# Side-chain swaps in a minibinder against a DUF1643 protein

Target, a DUF1643 domain-containing protein from Mycobacteriaceae: MSEQMTLFSCAGAEVKYAVISECGRYRYELGRRWDHEGPLLEFIMLNPSTADANTDDPTIRRIAGSVKHPGFARVWGYGGIVVRNLYAYRATDPTELANAEDPIGPDNRDTLSHDVADCTIVAWGAHPAAVGWWAGYPYAWQRTVIERPALFCLGTNANGSPKHPLYVPADTTPKRWEPSNAG

Starting binder, 73 residues: RDKITLTVDGSPDALRRLYLHAYRRYRRAERAPRRAGDDLPTDPSVRSYRRYLELFAEALEAQGIDVDEVIRR

Modelled complex:
Amino acid sequence: MSEQMTLFSCAGAEVKYAVISECGRYRYELGRRWDHEGPLLEFIMLNPSTADANTDDPTIRRIAGSVKHPGFARVWGYGGIVVRNLYAYRATDPTELANAEDPIGPDNRDTLSHDVADCTIVAWGAHPAAVGWWAGYPYAWQRTVIERPALFCLGTNANGSPKHPLYVPADTTPKRWEPSNAG
Amino acid sequence: RDKITLTVDGSPDALRRLYLHAYRRYRRAERAPRRAGDDLPTDPSVRSYRRYLELFAEALEAQGIDVDEVIRR
């Protein structure tokens, strides 16, 4: 009995990773995999904050959590998350995106071109930097996100943008999201 | 331009299992009959599976684990 529980709840069974530029300014992808046999949930947000391979921030805790304090993906039965962003530039305050020489990052288009997940949640919030993405005038790389087979969200703000995970109740369930007005 | 680095935190056994799972998925996708008409909407492309194999192979080799030994089991 104890071996069965140990295997099921074994510490260190989870893989955490991050794909970061050598200079440290860009985080292209962050992953948490706790059940590699389970489905993979993608979140696409505005830009990365402080989380890295072995450090969670409040957003990562909300969407993945832990066995003891499960986040959205665990509650919904997924085996892992992958996090990607409209902008790969690492900043806690999104207003810093306007000051960055290249807030998107040189490898972010290629990263977003790999549709690796079983479900995609868009969740970039209402920040002005994201407005063009959903309003029908996307930057060139955004086409790959919009062309995923289906997009889901955690709800929408008044301007139609998808809500960020920290601004919705913990019992929120995903709903279909479609870009408002293609023009 | 900027080089990309992979940072991984996971036990050697967890990384072996993740890599082996990705490898099996890649081989299954690579061998799939082409006449099926591509009605596999949930299967990632071979290109996307290969991306993860390359990423996780780097992580295994950084821990001194030979990926060829992982797939021989």
């Amino acid at each position: 009995m104890s071996e069965q529980m140990t295997l099921f709840s074994c510490a260190g069974a989870e893989v955490k990773y991050a794909v970061i530029s050598e200079c440290g300014r860009y985080r292209y992808e962050l992953g948490r995999r706790w059940d590699h046999e389970g489905p993979l949930l993608e979140f696409i947000m505005l830009n990365p904050s402080t989380a890295d391979a072995n450090t969670d921030d409040p957003t990562i805790r909300r969407i993945a959590g832990s066995v003891k304090h499960p986040g959205f993906a665990r509650v919904w039965g997924y085996g892992g998350i992958v996090v990607r962003n409209l902008y790969a530039y690492r900043a806690t305050d999104p207003t810093e995106l306007a000051n960055a020489e290249d807030p998107i990052g040189p490898d972010n288009r290629d990263t977003l071109s790999h549709d690796v997940a079983d479900c995609t949640i868009v969740a970039w919030g209402a920040h002005p930097a994201a407005v063009g993405w959903w309003a029908g005038y996307p930057y060139a790389w955004q086409r790959t996100v919009i062309e995923r087979p289906a997009l889901f969200c955690l709800g929408t703000n008044a301007n139609g943008s998808p809500k960020h995970p920290l601004y919705v109740p913990a019992d929120t369930t995903p709903k279909r999201w479609e870009p408002s007005n293609a023009g | 331009r900027d080089k990309i680095t992979l940072t991984v935190d996971g036990s050697p056994d967890a990384l072996r299992r993740l890599y082996l799972h990705a490898y099996r998925r890649y081989r299954r996708a690579e061998r799939a009959p082409r006449r099926a008409g591509d009605d596999l909407p949930t299967d990632p492309s071979v290109r996307s599976y290969r991306r993860y194999l390359e990423l996780f192979a780097e992580a295994l080799e950084a821990q001194g684990i030979d990926v060829d030994e992982v797939i021989r089991r």

The binder lays a strand along target residues Lys16 to Glu22, pairing backbone to backbone. Its first helix lies near target His36, and its second near target Glu29 and His114. All structures here are computed models, and the binding outcomes are predicted from them rather than measured. Each variant is compared with the parent sequence, the best design up to that point.

## The paired strand and the second helix

Ile4Tyr/Asp9Asn, both in the binder's strand, gives stronger predicted binding and becomes the parent sequence. Asn9 keeps the backbone pairing with target Lys16 and adds a hydrogen bond to target Asn54. Tyr4 packs against target Val19 but lacks the isoleucine's contacts with target Tyr28 and Asp107. The new hydrogen bond may help, though the two swaps are not tested separately.

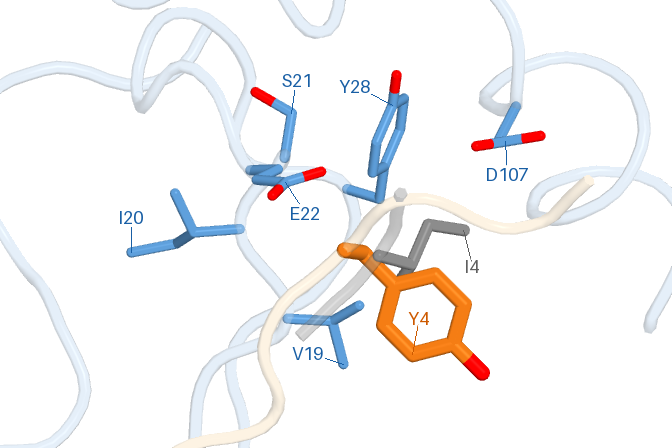
Ile4Tyr near target Val19, Tyr28 and Asp107, with the old side chain gray, the new one orange and target residues blue. In every panel, a dashed line is a polar contact in that particular model; some don't hold up in repeat predictions, and the text doesn't count them.

Thr7Val/Tyr52Phe ranks lower. In the strand, Val7 makes the same contacts as threonine. In the second helix, Tyr52 hydrogen-bonds to target Glu29 and packs against it and target Val116, whereas Phe52 packs only against target Tyr17. The missing hydroxyl is a plausible cause.

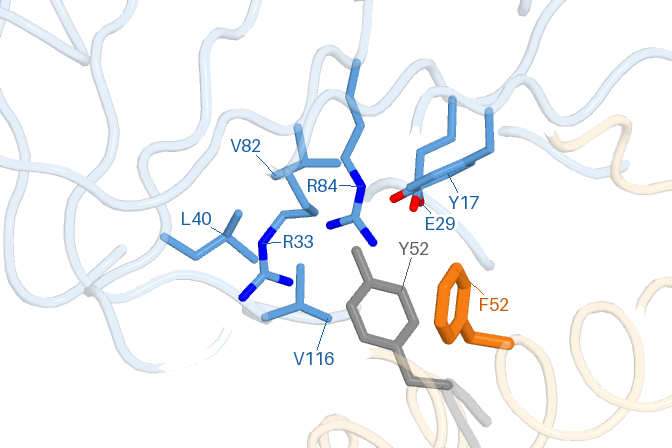
Tyr52Phe with target Tyr17, Glu29 and Val116 among the surrounding residues.

With Leu55Val, also in the second helix, predicted binding is weaker. Leu55 rests against target Val19, while valine makes no lasting contact with the target. The shorter side chain probably cannot reach this hydrophobic partner.

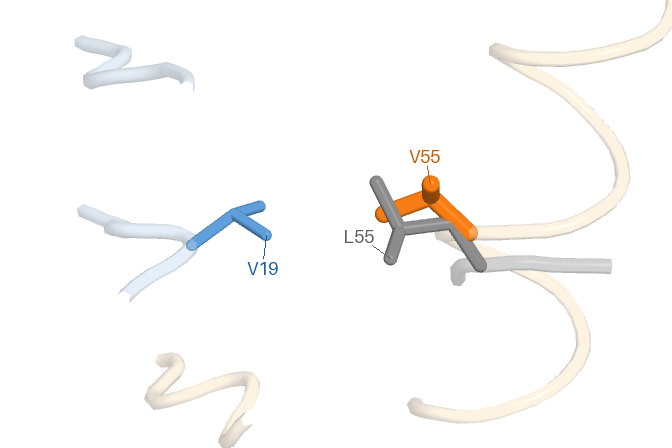
Leu55Val beside target Val19.

## The strand and the loop that follows it

Gly10Asn ranks far lower, and the complex can no longer be modelled with confidence. Gly10, in the loop after the binder's strand, only grazes target Glu14 and Val15, so lost contacts explain little. The loop may need glycine's backbone freedom or have no room for a side chain.

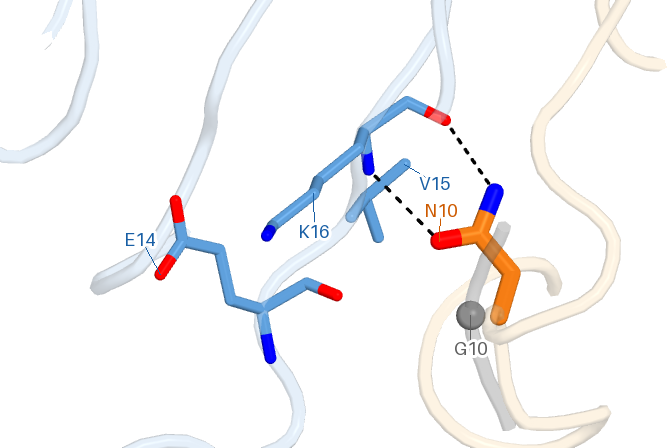
Gly10Asn near target Glu14, Val15 and Lys16.

Thr7Val alone improves the modelled interface and is carried forward. Both residues pair through the backbone with target Ala18 and pack against target Ala53, and a methyl group may suit that nonpolar neighbor better than a hydroxyl. Elsewhere, binder Arg1 and Tyr4 gain contacts with target Asp107, and binder His21 with target Leu40. This result points to Tyr52Phe as the liability in the earlier pair.

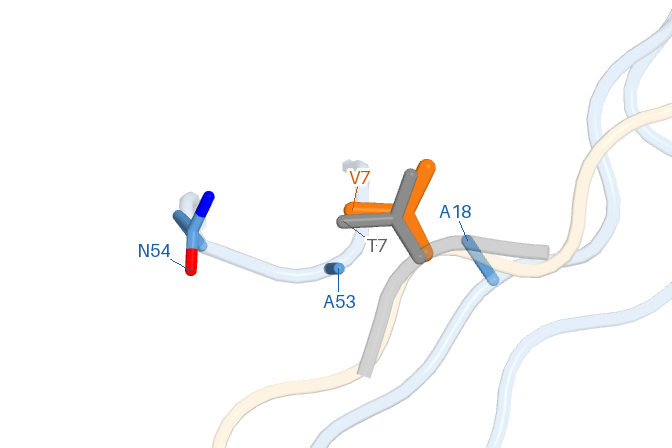
Thr7Val with target Ala18, Ala53 and Asn54.

## Contacts around target His114 and His36

Under Arg47Met, the modelled interface deteriorates sharply. Arg47, in the second helix, packs against target His114. Methionine holds no stable contact there, the binder shifts, and its salt bridges to target Asp107 and Glu37 disappear. Arginine's long side chain and flat charged tip may help seat the helix against the histidine ring.

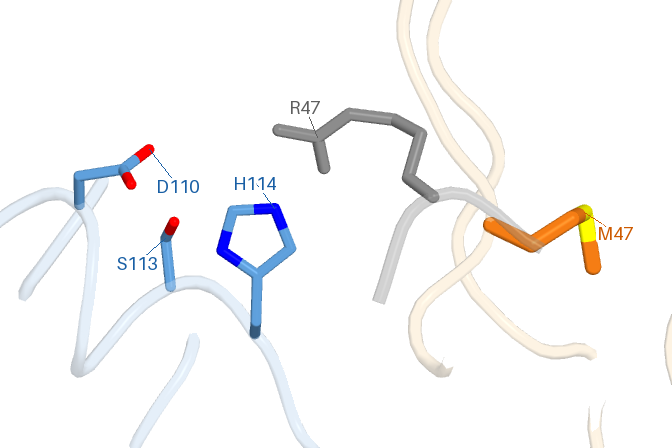
Arg47Met near target Asp110, Ser113 and His114.

Predicted binding is much weaker for Arg1Lys/Arg17Lys. At the binder's N-terminus, Arg1 packs against target Pro106 and forms a salt bridge with target Asp107, and lysine keeps neither contact. In the first helix, Lys17 still meets target His36, but the binder as a whole moves. The contacts implicate position 1, although neither swap is isolated.

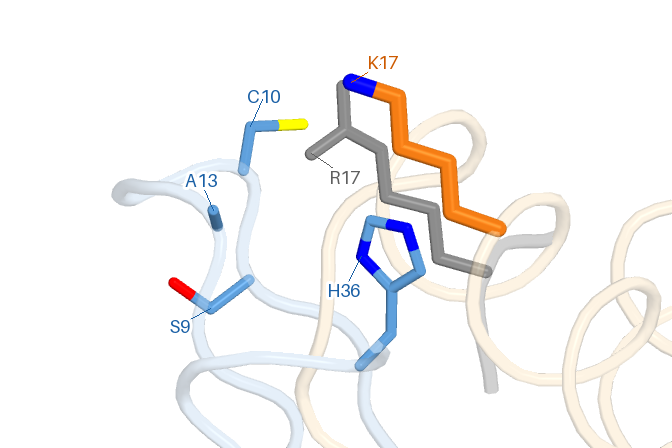
Arg17Lys with target Ser9, Cys10, Ala13 and His36.

Arg47Lys/Phe56Thr, both in the second helix, ranks far lower and yields no reliable binding geometry. In the parent sequence, Arg47 packs against target His114 and Phe56 against target Tyr17. Lysine retains the charge without the guanidinium group, and threonine removes an aromatic ring, so either swap could be responsible.

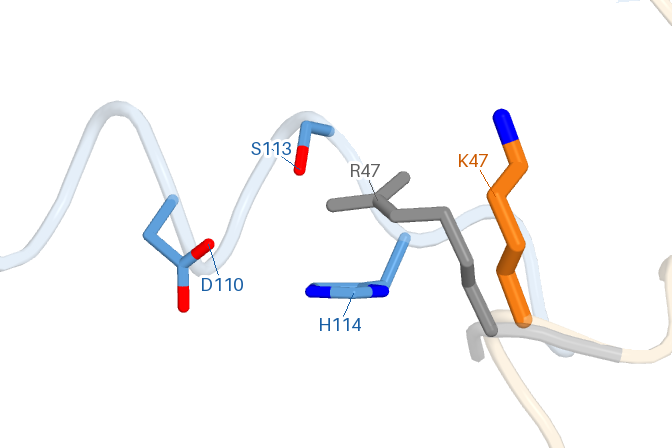
Arg47Lys near target Asp110, Ser113 and His114, with the variant superposed on the earlier design's pose.

Gly10Leu/Arg17Gln also weakens predicted binding greatly. Leu10 only brushes target Val15 and Lys16, while Gln17 trades the arginine's contact with target His36 for one with target Cys10. Nearby, binder Val8, Ala14 and Leu15 lose their packing on the target. This fits a need for glycine in the loop, but the swap at position 17 may contribute.

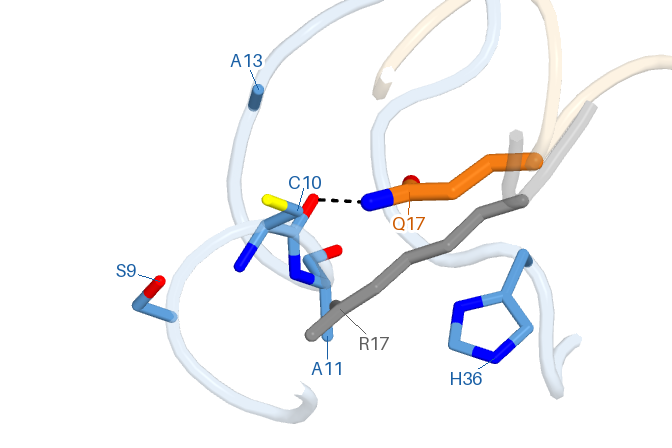
Arg17Gln among target Ser9, Cys10, Ala11, Ala13 and His36.

## The second helix and the target's strand face

Ser45Thr ranks far lower. Ser45, in the second helix, has no persistent target contact, whereas Thr45 packs against target Asp118 and hydrogen-bonds to it. These gains come with a shifted binder, in which Arg1 and Tyr4 leave target Asp107 and Tyr4 also leaves target Tyr28. The distant losses may outweigh the local gain.

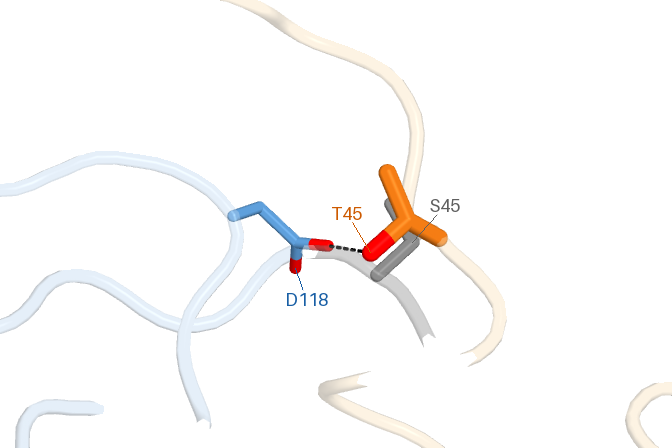
Ser45Thr beside target Asp118, with the old binder superposed on the new pose.

The modelled interface deteriorates greatly with Tyr52Met. The tyrosine's hydrogen bond to target Glu29 and its packing on target Glu29 and Val116 are gone. The binder adopts a different placement, with Met52 against target Arg33 and His36. A flexible side chain without a hydroxyl appears unable to anchor this helix in the same way.

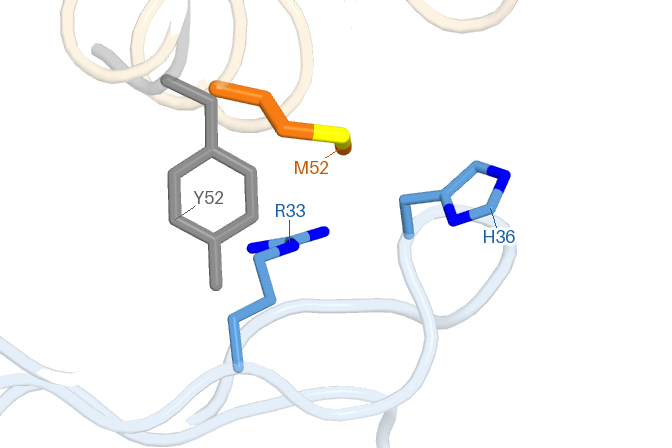
Tyr52Met with target Arg33 and His36, the old binder superposed on the new pose.

Val8Ile/Ser45Thr ranks higher and becomes the parent sequence. In the strand, Ile8 keeps the valine's packing on target Tyr17 and also reaches target Val15, while Thr45 now makes no sustained target contact. Binder Tyr52 gains a hydrogen bond to target Tyr17, and binder Ser48 one to the backbone of target Asp115. Since Ser45Thr alone ranks far lower, the extra hydrophobic reach of Ile8 is the likely source of the gain.

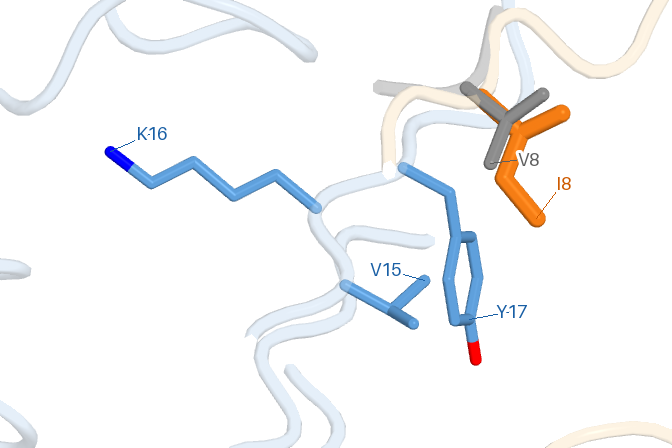
Val8Ile with target Val15, Lys16 and Tyr17.

## Polar groups on the two helices

For His21Leu/Tyr52Phe, predicted binding is far weaker, and no placement of the binder is trustworthy. In the parent sequence, His21 of the first helix packs against target Leu40, and Tyr52 hydrogen-bonds to target Tyr17 and Glu29. Both swaps remove polar groups, and this variant cannot separate their effects.

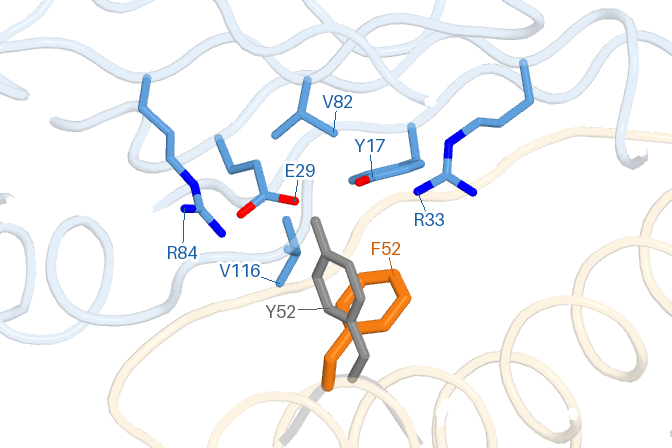
Tyr52Phe near target Tyr17, Glu29 and Val116, with the variant superposed on the earlier design's pose.

Tyr52Phe by itself ranks far lower. Phe52 packs against target Tyr17 but loses the tyrosine's hydrogen bonds and its packing on target Glu29 and Val116. Binder Arg47 and Ser48 also lose contacts with target His114 and Asp115, respectively. Because only the hydroxyl is removed, that group probably helps position the whole helix.

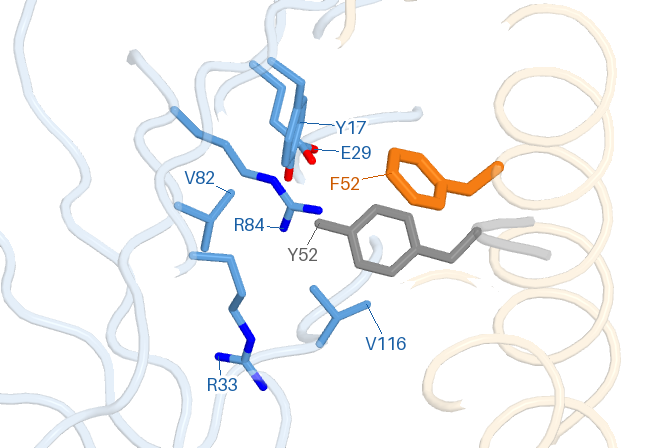
Tyr52Phe with target Tyr17, Glu29, Arg33, Val82, Arg84 and Val116.

His21Leu/Arg25Leu, both in the first helix, makes the modelled interface deteriorate severely, leaving no dependable complex. In the parent sequence, Arg25 forms a salt bridge with target Asp118 and a hydrogen bond to the backbone of target Val116, and a leucine side chain can supply neither. His21Leu may add to the loss, but it is never tested alone.

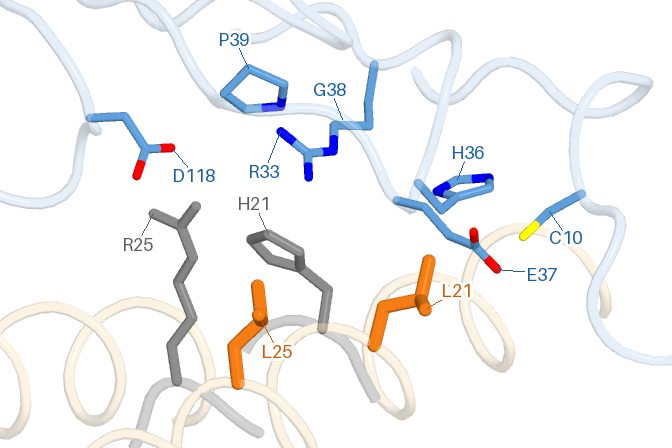
His21Leu/Arg25Leu near target Arg33, His36, Glu37 and Asp118.

## The N-terminal part of the strand

Tyr4Asn/Leu6Ser gives much weaker predicted binding. Asn4 still packs against target Val19 and Tyr28, and replaces the tyrosine's packing on target Asp107 with a hydrogen bond. Ser6 loses the leucine's contact with target Tyr17 and only skims target Ala18 and Val19, while binder Ile8 loses target Val15. Small polar side chains probably cover this hydrophobic face poorly, though the share of each swap is unknown.

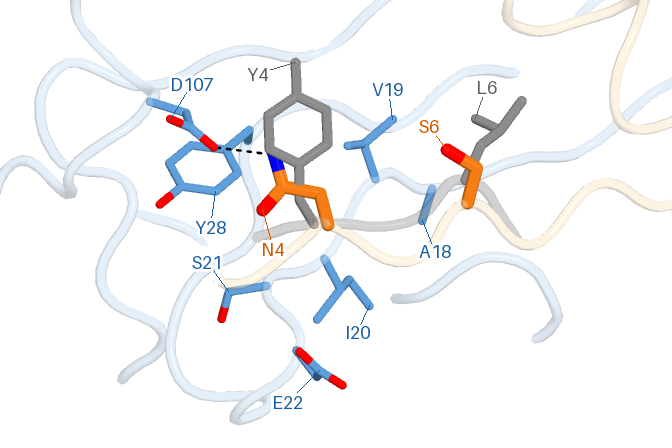
Tyr4Asn/Leu6Ser near target Ala18, Val19, Tyr28 and Asp107.

## The resulting complex

The best design carries Ile4Tyr/Thr7Val/Val8Ile/Asp9Asn/Ser45Thr. It ranks far higher than the starting binder, and its interface is modelled with confidence.

Final sequence: RDKYTLVINGSPDALRRLYLHAYRRYRRAERAPRRAGDDLPTDPTVRSYRRYLELFAEALEAQGIDVDEVIRR

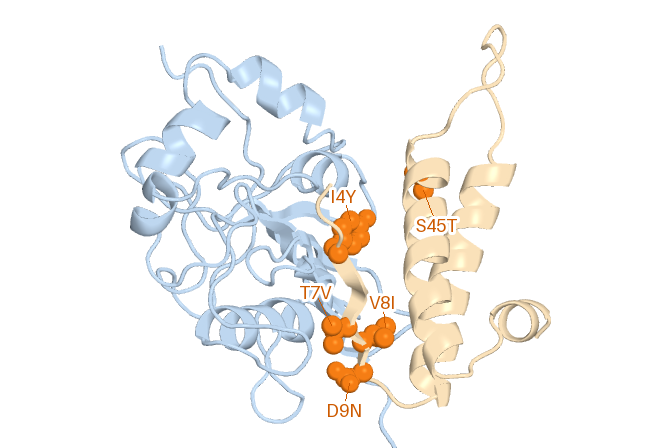
The whole final complex, with the target pale blue, the binder pale orange and side chains that differ from the start as orange spheres.

## What the target favors

The predictions favor a binder strand that pairs with target Lys16, Ala18, Ile20 and Glu22 and covers the adjacent surface with hydrophobic side chains. Binder Leu6 and Ile8 meet target Tyr17, Ile8 also reaches target Val15, and binder Val7 suits target Ala53. Binder Tyr4 and Asn9 are favored as a pair, and glycine is the preferred residue at loop position 10.

On the binder's second helix, the clearest predicted requirement is Tyr52, whose hydroxyl bonds to target Glu29 and Tyr17. Position 47 favors arginine against target His114, and position 55 favors leucine over the shorter valine. Binder Arg1, Arg17, His21, Arg25 and Phe56 appear worth keeping, although the evidence for each comes from paired swaps.

The models argue against removing the hydroxyl at position 52, adding a side chain at position 10, or making positions 4 and 6 both small and polar. They also caution against valuing a new hydrogen bond for its own sake, since Thr45 reaches target Asp118 only in a shifted complex that ranks far lower.